Researcher: The two starting sequences come first, and residue numbers simply count along each chain, so they aren't a standard antibody scheme.
Target, the S-adenosyl-L-homocysteine hydrolase NAD binding domain-containing protein from Opisthokonta: MAASKPAFKVADIGLAEFGRKEIIIAENEMPGLMAMREKYGPSKPLKGARIAGCLHMTIQTAVLIETLVELGAEVQWSSCNIFSTQDHAAAAIAAAGVPVYAWKGETDEEYEWCIEQVS
Starting binder, a nanobody: QVQLQESGGGLVQAGGSLRLSCAASGGTFGIVSTGWFRQAPGKEREFVAASRRSGGTTYYADSVRGRFTISRDNAKNTVYLEMNSLKPEDTAVYYCAASKLITAEVEDEKYYQFWGQGTQVTVSS

In silico complex, binder last:
Amino acid sequence: MAASKPAFKVADIGLAEFGRKEIIIAENEMPGLMAMREKYGPSKPLKGARIAGCLHMTIQTAVLIETLVELGAEVQWSSCNIFSTQDHAAAAIAAAGVPVYAWKGETDEEYEWCIEQVS
Amino acid sequence: QVQLQESGGGLVQAGGSLRLSCAASGGTFGIVSTGWFRQAPGKEREFVAASRRSGGTTYYADSVRGRFTISRDNAKNTVYLEMNSLKPEDTAVYYCAASKLITAEVEDEKYYQFWGQGTQVTVSS
């Protein structure tokens, strides 16, 4: 197996701070996920789980991804649609250490490549 | 660049209390965890406590659980460690540390990207 897969690929990692600001705002609008972190985070119920996600890479998805990580999962992510990625969300998640392969405006070949990275 | 400044250390009698502060400045947006570590003379640095920014989750080493409380004031970019029922074994240099990474375990010092210079806590018997 080739070991040359990059740790992430996003349009502009420089958007990470903007994306983080948006994620913090979105957390206030998603109290169910935040309550799960508080109640279950210490016990790490998803420890050992490896989750490869393929869903729109948006700010709301970023809150979900970080919740899964808080519960102990190892997470990798790609977008399921070449138009749906919010590049600042992808940047923030990548900067937080999660493998993300997604950017707005991927070609069909790039889209398939991104999916292949999340094994 | 994130800078961390600890304060509140000092000399205290066994059974006493201290409150440590860790003030963060310079590019603090994106910090997801702040933690406290300590190093006694001749020993490896060890985890004490940590606080996640979101969700309010706190973590404690077994040796301090029930005696120490970590809290945070996000408006001031400051994290506190309230230390009660102090023992001579708590004598150490206490370090504040911070991370922008959500993917690593908060007890692992490799997780933390930014470190303060430390504050001495001495507990006399």
What does the site look like?

Modeller: Everything said here about structure and binding is a computed inference, not an observation. The site is mostly helical. Target acids Glu17, Glu27, Glu38, Glu66 and Glu70 are interspersed with basic Arg20, Lys21, Arg37 and Lys44, and a small nonpolar patch lies around Val69, Ala95, Ala96, Gly97 and Val98. In the starting model, binder CDR1 reaches the first helix through Phe29, CDR2 lies across the middle, with Arg52 paired to target Glu70, and CDR3 covers the nonpolar patch with Leu101, Ile102 and Thr103.

Researcher: The first variant is S54H/T103I. Binder Ser54, in CDR2, hydrogen-bonds to target Arg37; binder Thr103, in CDR3, rests on target Gly97 and Val98. What happens?

Modeller: The pair is predicted to impair binding, so the starting design stays the reference. The model doesn't settle on a placement for either new side chain, so there are no contacts to explain the result, and the two substitutions can't be separated.

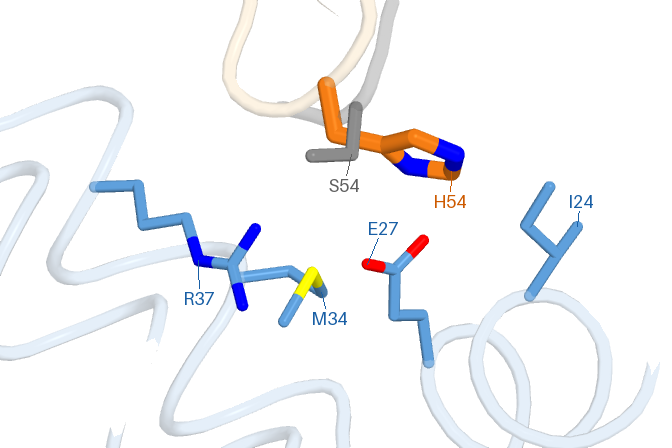
Close-up of S54H, with the old side chain gray, the new one orange and target residues Ile24, Glu27, Met34 and Arg37 blue. Only one of the repeated predictions is pictured each time, with dashes for its possible hydrogen bonds; only those that persist from model to model count as bonds in the text.

Researcher: Next is F29Y/G55Y/I102V. Binder Phe29 lies against target Glu17, Arg20, Lys21 and Ile24. Gly55, in CDR2, only grazes Met34 and Glu38. Ile102 sits on target Glu66, Val69, Glu70 and Ala96, with a backbone-to-backbone hydrogen bond to Ala96.

Modeller: By the model, this variant is more likely to bind, and it becomes the reference. Tyr55 now rests on target Met34, where glycine had no side chain to offer; that added aromatic surface may be part of the gain. Tyr29 keeps Lys21 and Ile24, and Val102 keeps the Ala96 hydrogen bond and most of its packing. The Ser54 bond to Arg37 is lost. No single substitution can be credited.

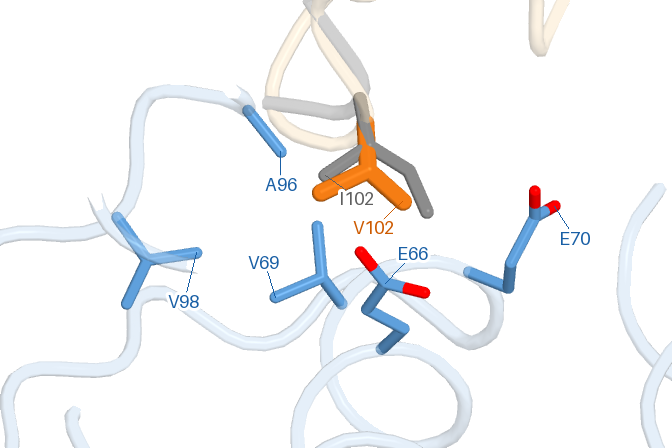
Close-up of I102V beside target residues Glu66, Val69, Glu70, Ala96 and Val98.

Researcher: On that reference, V32L/R52K/L101F. Binder Val32, in CDR1, has no steady target contact. Arg52 forms a salt bridge with target Glu70 but is also close to Lys44, a like charge. Leu101 lies on target Ala96.

Modeller: Binding is predicted to improve again, and all three substitutions are carried forward. Leu32 reaches target Arg20, Lys52 keeps the Glu70 salt bridge without the close approach to Lys44, and Phe101 still covers Ala96. Binder Tyr55 also gains target Arg37 and Glu38 and a hydrogen bond to Glu70, while Thr103 loses its contacts. Less repulsion at position 52 may help, though the three changes came together.

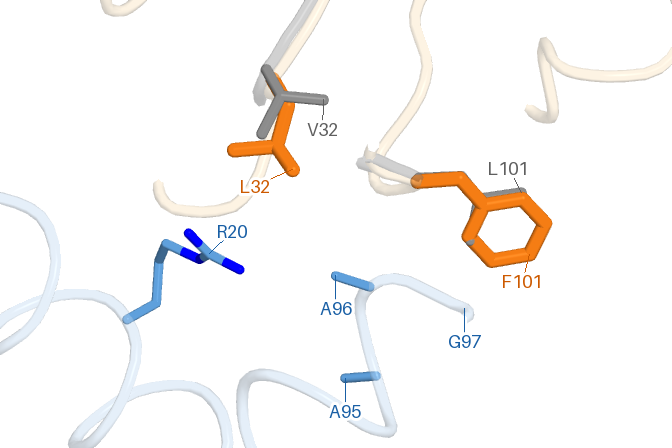
Close-up of V32L and L101F near target residues Arg20, Ala95, Ala96 and Gly97.

Researcher: K52A/S54I changes two CDR2 neighbors. Binder Lys52 holds the salt bridge to target Glu70, and Ser54 now only brushes Glu27, Met34 and Arg37.

Modeller: This one is predicted to impair binding severely, so the reference is unchanged. Neither new side chain gets a reliable placement. What is certain is that alanine can't pair with an acid, so losing the charge opposite target Glu70 is a likely contributor; the share due to Ile54 is unknown.

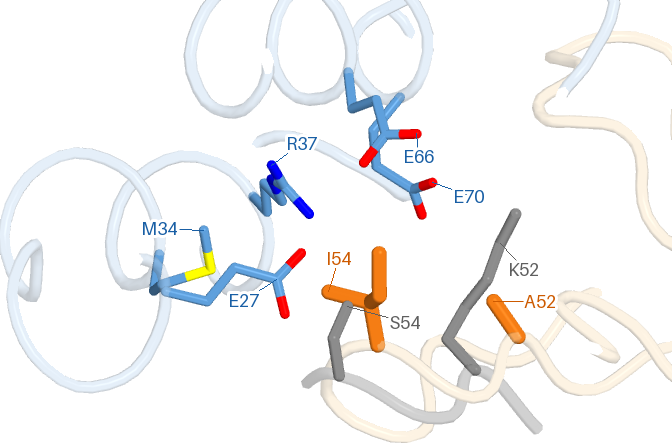
Close-up of K52A and S54I, with target residues Glu27, Met34, Arg37, Glu66 and Glu70.

Researcher: T57H/F101K/A104K spans two loops. The side chain of binder Thr57, in CDR2, hydrogen-bonds to the backbone of target Glu38, and the residue rests on Pro42. Phe101 covers Ala96. Ala104, in CDR3, touches Lys44 and Glu70 and makes a hydrogen bond to Lys44 through its own backbone.

Modeller: The variant is much less likely to bind, by the model, and the reference stands. His57 shifts to target Arg37, Lys101 stays on Ala96, and Lys104 merely skims Lys44 and Val69. The binder's Glu105 and Glu107 both lose their salt bridges with Lys44. Putting another positive charge near that lysine is a plausible cause, but the substitutions aren't isolated.

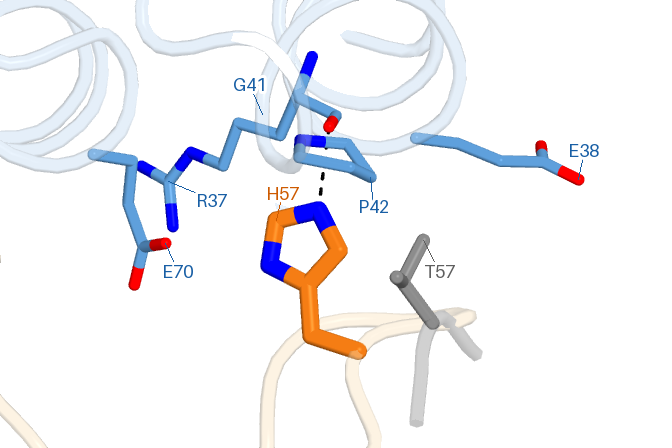
Close-up of T57H, with target residues Arg37, Glu38, Gly41, Pro42 and Glu70.

Researcher: Y29E/F101Y/V102R adds charge in CDR1 and CDR3. Binder Tyr29 lies against target Arg20 and Lys21, Phe101 against Ala96, and Val102 against Glu66, Val69, Glu70 and Ala96.

Modeller: A large loss is predicted, and the reference is kept. On paper the contacts look rich: Glu29 pairs with target Lys21, and Arg102 with Glu27, Glu66 and Glu70. Yet Glu29 also sits near Glu17, and Arg102 near Arg20 and Arg37, all like charges. Tyr101 has only a light touch on the alanine patch. The new repulsion may outweigh the new salt bridges, which shows that counting favorable pairs can mislead.

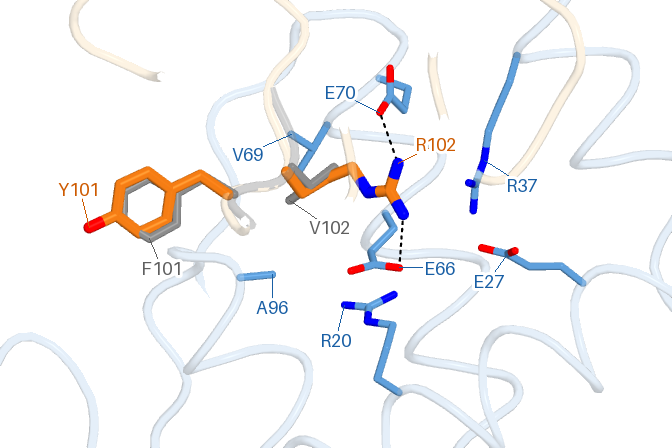
Close-up of F101Y and V102R, with target residues Arg20, Glu27, Arg37, Glu66, Val69, Glu70 and Ala96.

Researcher: T57N/E107T. Binder Thr57 has the Glu38 backbone hydrogen bond and the Pro42 contact; Glu107, in CDR3, forms a salt bridge with target Lys44.

Modeller: Binding is predicted to be impaired, and the reference remains. Asn57 still rests on target Pro42, but its hydrogen bond moves to the backbone of Arg37. Thr107 has no steady contact, and the neighboring Glu105 loses its salt bridge with Lys44 too. Less negative charge facing that lysine is the likelier reason, although T57N may contribute.

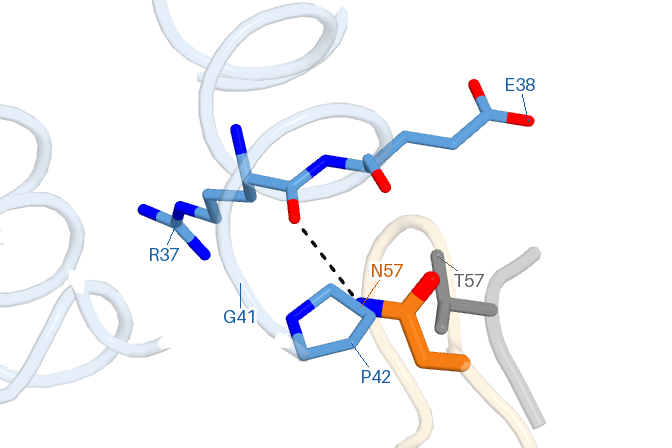
Close-up of T57N beside target residues Arg37, Glu38, Gly41 and Pro42.

Researcher: S54R/G56R places two arginines in CDR2. Binder Ser54 only brushes target Glu27, Met34 and Arg37, and Gly56 does no more than graze Glu38.

Modeller: This variant is more likely to bind, by the model, and becomes the reference. Arg54 forms a salt bridge with target Glu27, hydrogen-bonds to Asn28 and to the backbone of Ile24, and lies along Ile24 and Glu27. Arg56 pairs with Glu38. Two long, positive side chains meeting two acids is the natural reading, with the credit shared.

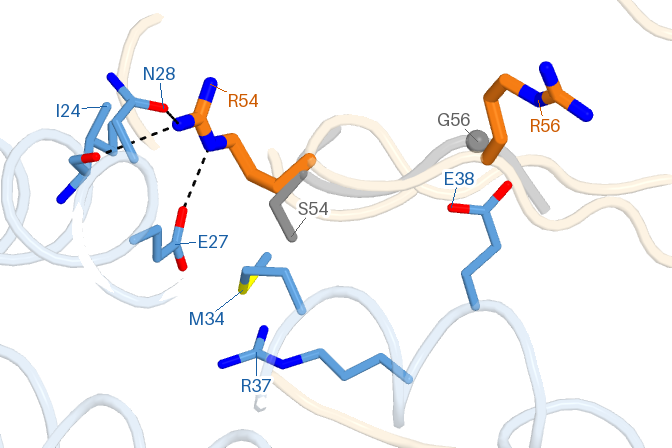
Close-up of S54R and G56R, with target residues Ile24, Glu27, Asn28, Met34, Arg37 and Glu38.

Researcher: E105D/Q113K. Binder Glu105 has a salt bridge with target Lys44, while Gln113 has no steady contact.

Modeller: Predicted binding is essentially unchanged, so the reference stays. Asp105 keeps the salt bridge, as its retained negative charge would allow, and Lys113 still touches nothing steadily.

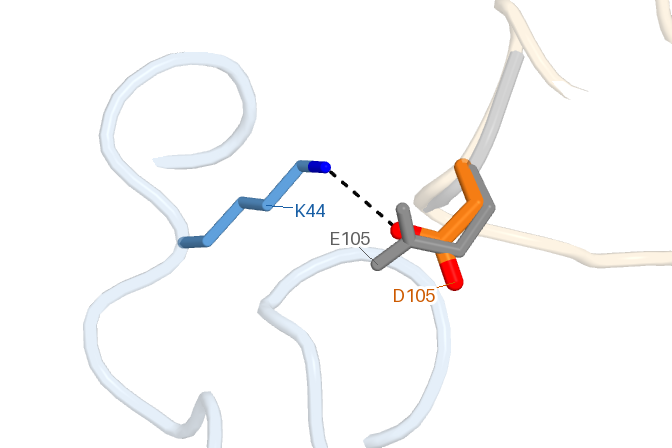
Close-up of E105D facing target residue Lys44.

Researcher: K100T/E105D/D108S, all in CDR3. Binder Lys100 just skims target Ala95 and Ala96, Glu105 pairs with Lys44, and Asp108 has no steady contact.

Modeller: The model sees no real difference, and the reference is retained. Thr100 is as peripheral as the lysine was. Asp105 now only grazes target Lys44, and Ala104 loses its backbone hydrogen bond there, while Phe101 gains Gly97. Small losses and a small gain may offset each other.

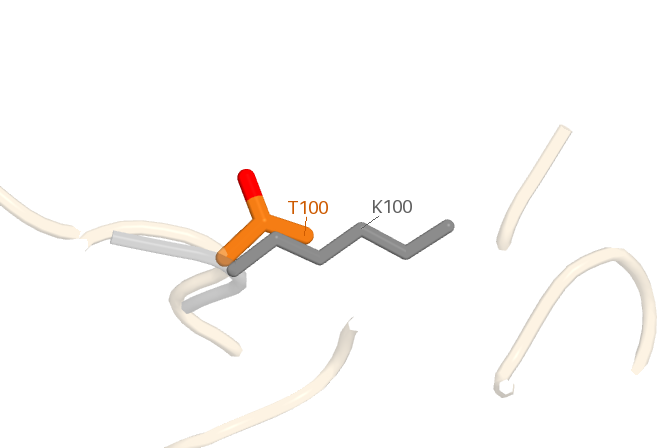
Close-up of K100T, where no target residue is close enough to be drawn.

Researcher: K100T/D108S keeps Glu105 as it is. The other two start from the same slight or absent contacts.

Modeller: Here binding is predicted to be much impaired, and the reference holds. Neither new residue gains a steady contact. Elsewhere, binder Tyr55 loses target Met34, Arg56 loses its packing on Glu38, and Thr57 loses its hydrogen bond to the Glu38 backbone. Why such distant substitutions would do this isn't explained by the contacts. Since the same pair with E105D came out level, this result deserves caution.

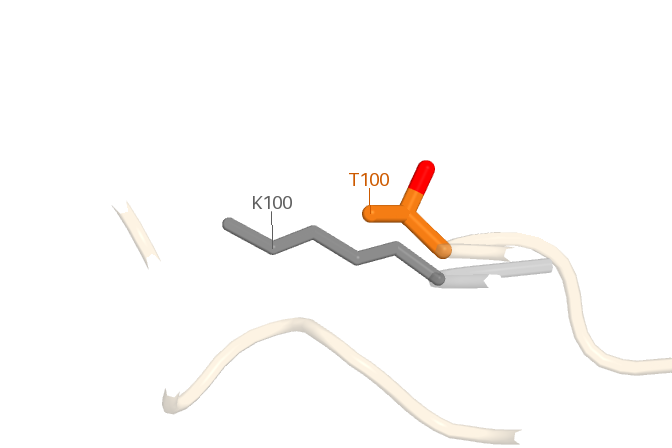
Close-up of K100T in the K100T/D108S variant, again with no target residue near enough to be drawn.

Researcher: Y55F/R56G/F101Y. Binder Tyr55 touches target Met34, Arg37, Glu38 and Glu70, with a hydrogen bond to Glu70. Arg56 pairs with Glu38, and Phe101 covers Ala96.

Modeller: The variant is far less likely to bind, by the model; the reference doesn't change. Phe55 keeps only target Met34, Gly56 has no steady contact, and Tyr101 lies on Ala96 and Gly97. Phenylalanine lacks the hydroxyl needed for a side-chain hydrogen bond, and glycine can't replace arginine's charge, so CDR2 probably accounts for much of the loss.

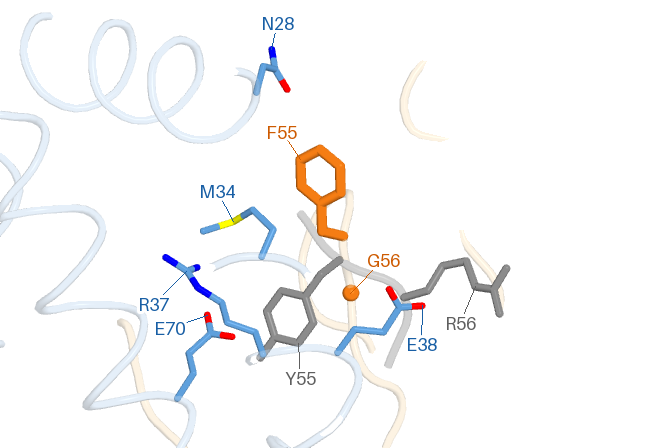
Close-up of Y55F and R56G, with target residues Asn28, Met34, Arg37, Glu38 and Glu70.

Researcher: Y55L/R56G/A104S. The first two positions have the contacts just described; binder Ala104 touches target Lys44 and Glu70 and has its backbone hydrogen bond to Lys44.

Modeller: Another large drop is predicted, leaving the reference in place. Ser104 reproduces all of alanine's contacts, so nothing visible implicates it. Leu55 keeps target Met34 and Glu38 but not the hydrogen bond to Glu70, and Gly56 again has no steady contact. Arg54 also loses Ile24. Lost polarity and charge in CDR2 fit the result, without separating positions 55 and 56.

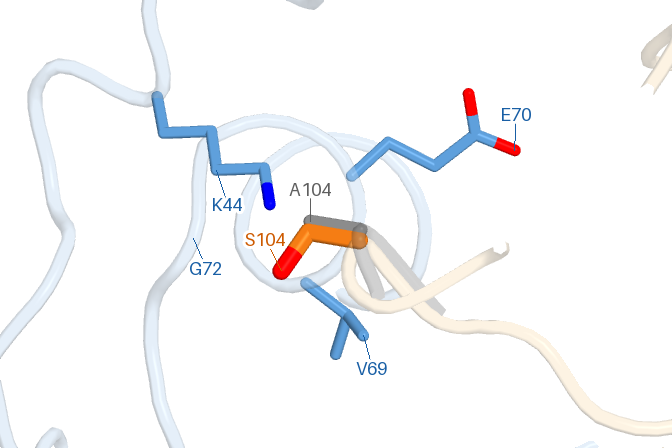
Close-up of A104S, with target residues Lys44, Val69, Glu70 and Gly72.

Researcher: Y29L/R56G/F101L. Binder Tyr29 rests on target Arg20 and Lys21, Arg56 pairs with Glu38, and Phe101 covers Ala96.

Modeller: Binding is predicted to be strongly impaired, and the reference stays. None of the three new side chains has a dependable placement. Removing arginine's charge opposite target Glu38 is one likely factor; the loss of two aromatic rings may be another.

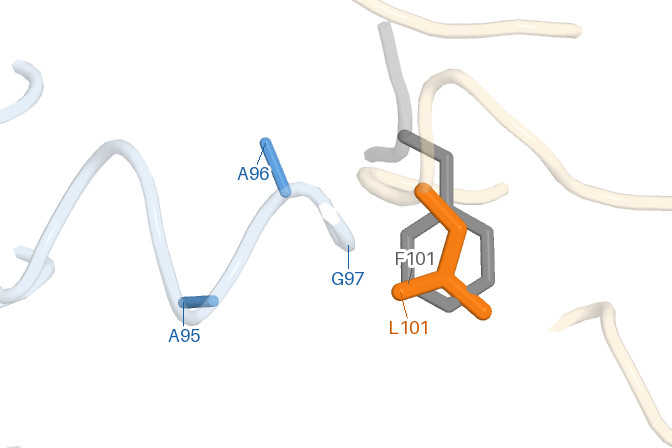
Close-up of F101L near target residues Ala95, Ala96 and Gly97.

Researcher: T57S/V102K/E107L. Binder Thr57 bonds to the Glu38 backbone and touches Pro42, Val102 fills the area around target Glu66, Val69, Glu70 and Ala96, and Glu107 pairs with Lys44.

Modeller: By the model, this is much less likely to bind, and the reference is kept. The new side chains can't be placed with confidence. Leucine can't form glutamate's salt bridge with target Lys44, which is a probable part of the loss; the effects of Ser57 and Lys102 remain unresolved.

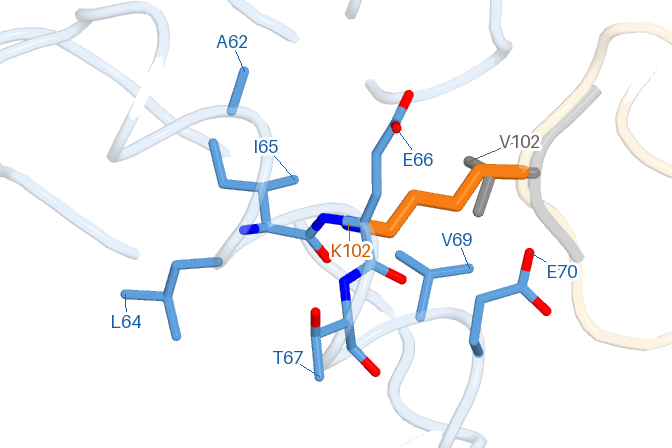
Close-up of V102K, with the variant laid onto the earlier design's pose and target residues Ala62, Leu64, Ile65, Glu66, Thr67, Val69 and Glu70 shown.

Researcher: S33T/E105D. Binder Ser33, in CDR1, has no steady target contact; Glu105 pairs with Lys44.

Modeller: Predicted binding is about level, so the reference is not replaced. Thr33 still makes no steady contact, and Asp105 keeps its salt bridge with target Lys44. Phe101 gains Gly97 while Ala104 loses its backbone hydrogen bond. Preserved charge at position 105 fits the small effect.

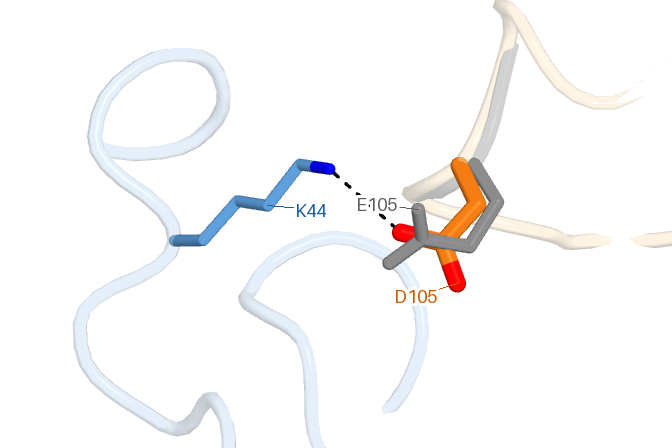
Close-up of E105D in the S33T/E105D variant, facing target residue Lys44.

Researcher: Those are all the variants. Which design is the overall best?

Modeller: The reference set by S54R/G56R. It is predicted to bind far better than the start and carries F29Y, V32L, R52K, S54R, G55Y, G56R, L101F and I102V.
Final binder: QVQLQESGGGLVQAGGSLRLSCAASGGTYGILSTGWFRQAPGKEREFVAASKRRYRTTYYADSVRGRFTISRDNAKNTVYLEMNSLKPEDTAVYYCAASKFVTAEVEDEKYYQFWGQGTQVTVSS

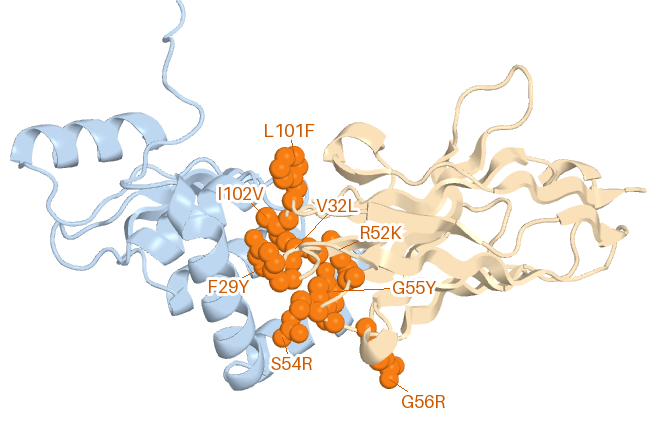
The whole final complex, with the target pale blue, the binder pale orange and the side chains that differ from the start shown as orange spheres.

Researcher: What does this target want from a binder?

Modeller: The predictions favor a CDR2 that answers the target's acids. Position 52 wants a positive side chain for Glu70, and lysine serves well. Position 54 favors arginine, which reaches Glu27; histidine and isoleucine both came in losing variants. Position 56 also favors arginine, for Glu38, and every variant returning it to glycine fell sharply, though always with other changes. Position 55 favors tyrosine, which combines broad contact with a hydrogen bond to Glu70. Threonine at 57 is worth keeping, since histidine, asparagine and serine all appeared in losing company.

In CDR3, the predictions favor phenylalanine at 101 over the alanine patch and a compact, nonpolar valine at 102; arginine and lysine there came with large losses. Position 104 is best left small, with lysine a risk beside target Lys44. Acids at 105 and 107 suit that lysine: aspartate is tolerated at 105, while losing the acid at 107 accompanied weaker predictions. In CDR1, tyrosine at 29 is favored over glutamate or leucine, and leucine at 32 adds a contact with Arg20.

Above all, avoid placing like charges together or stripping out the CDR2 charges. Most of these lessons come from grouped substitutions, so single changes would be the way to test them.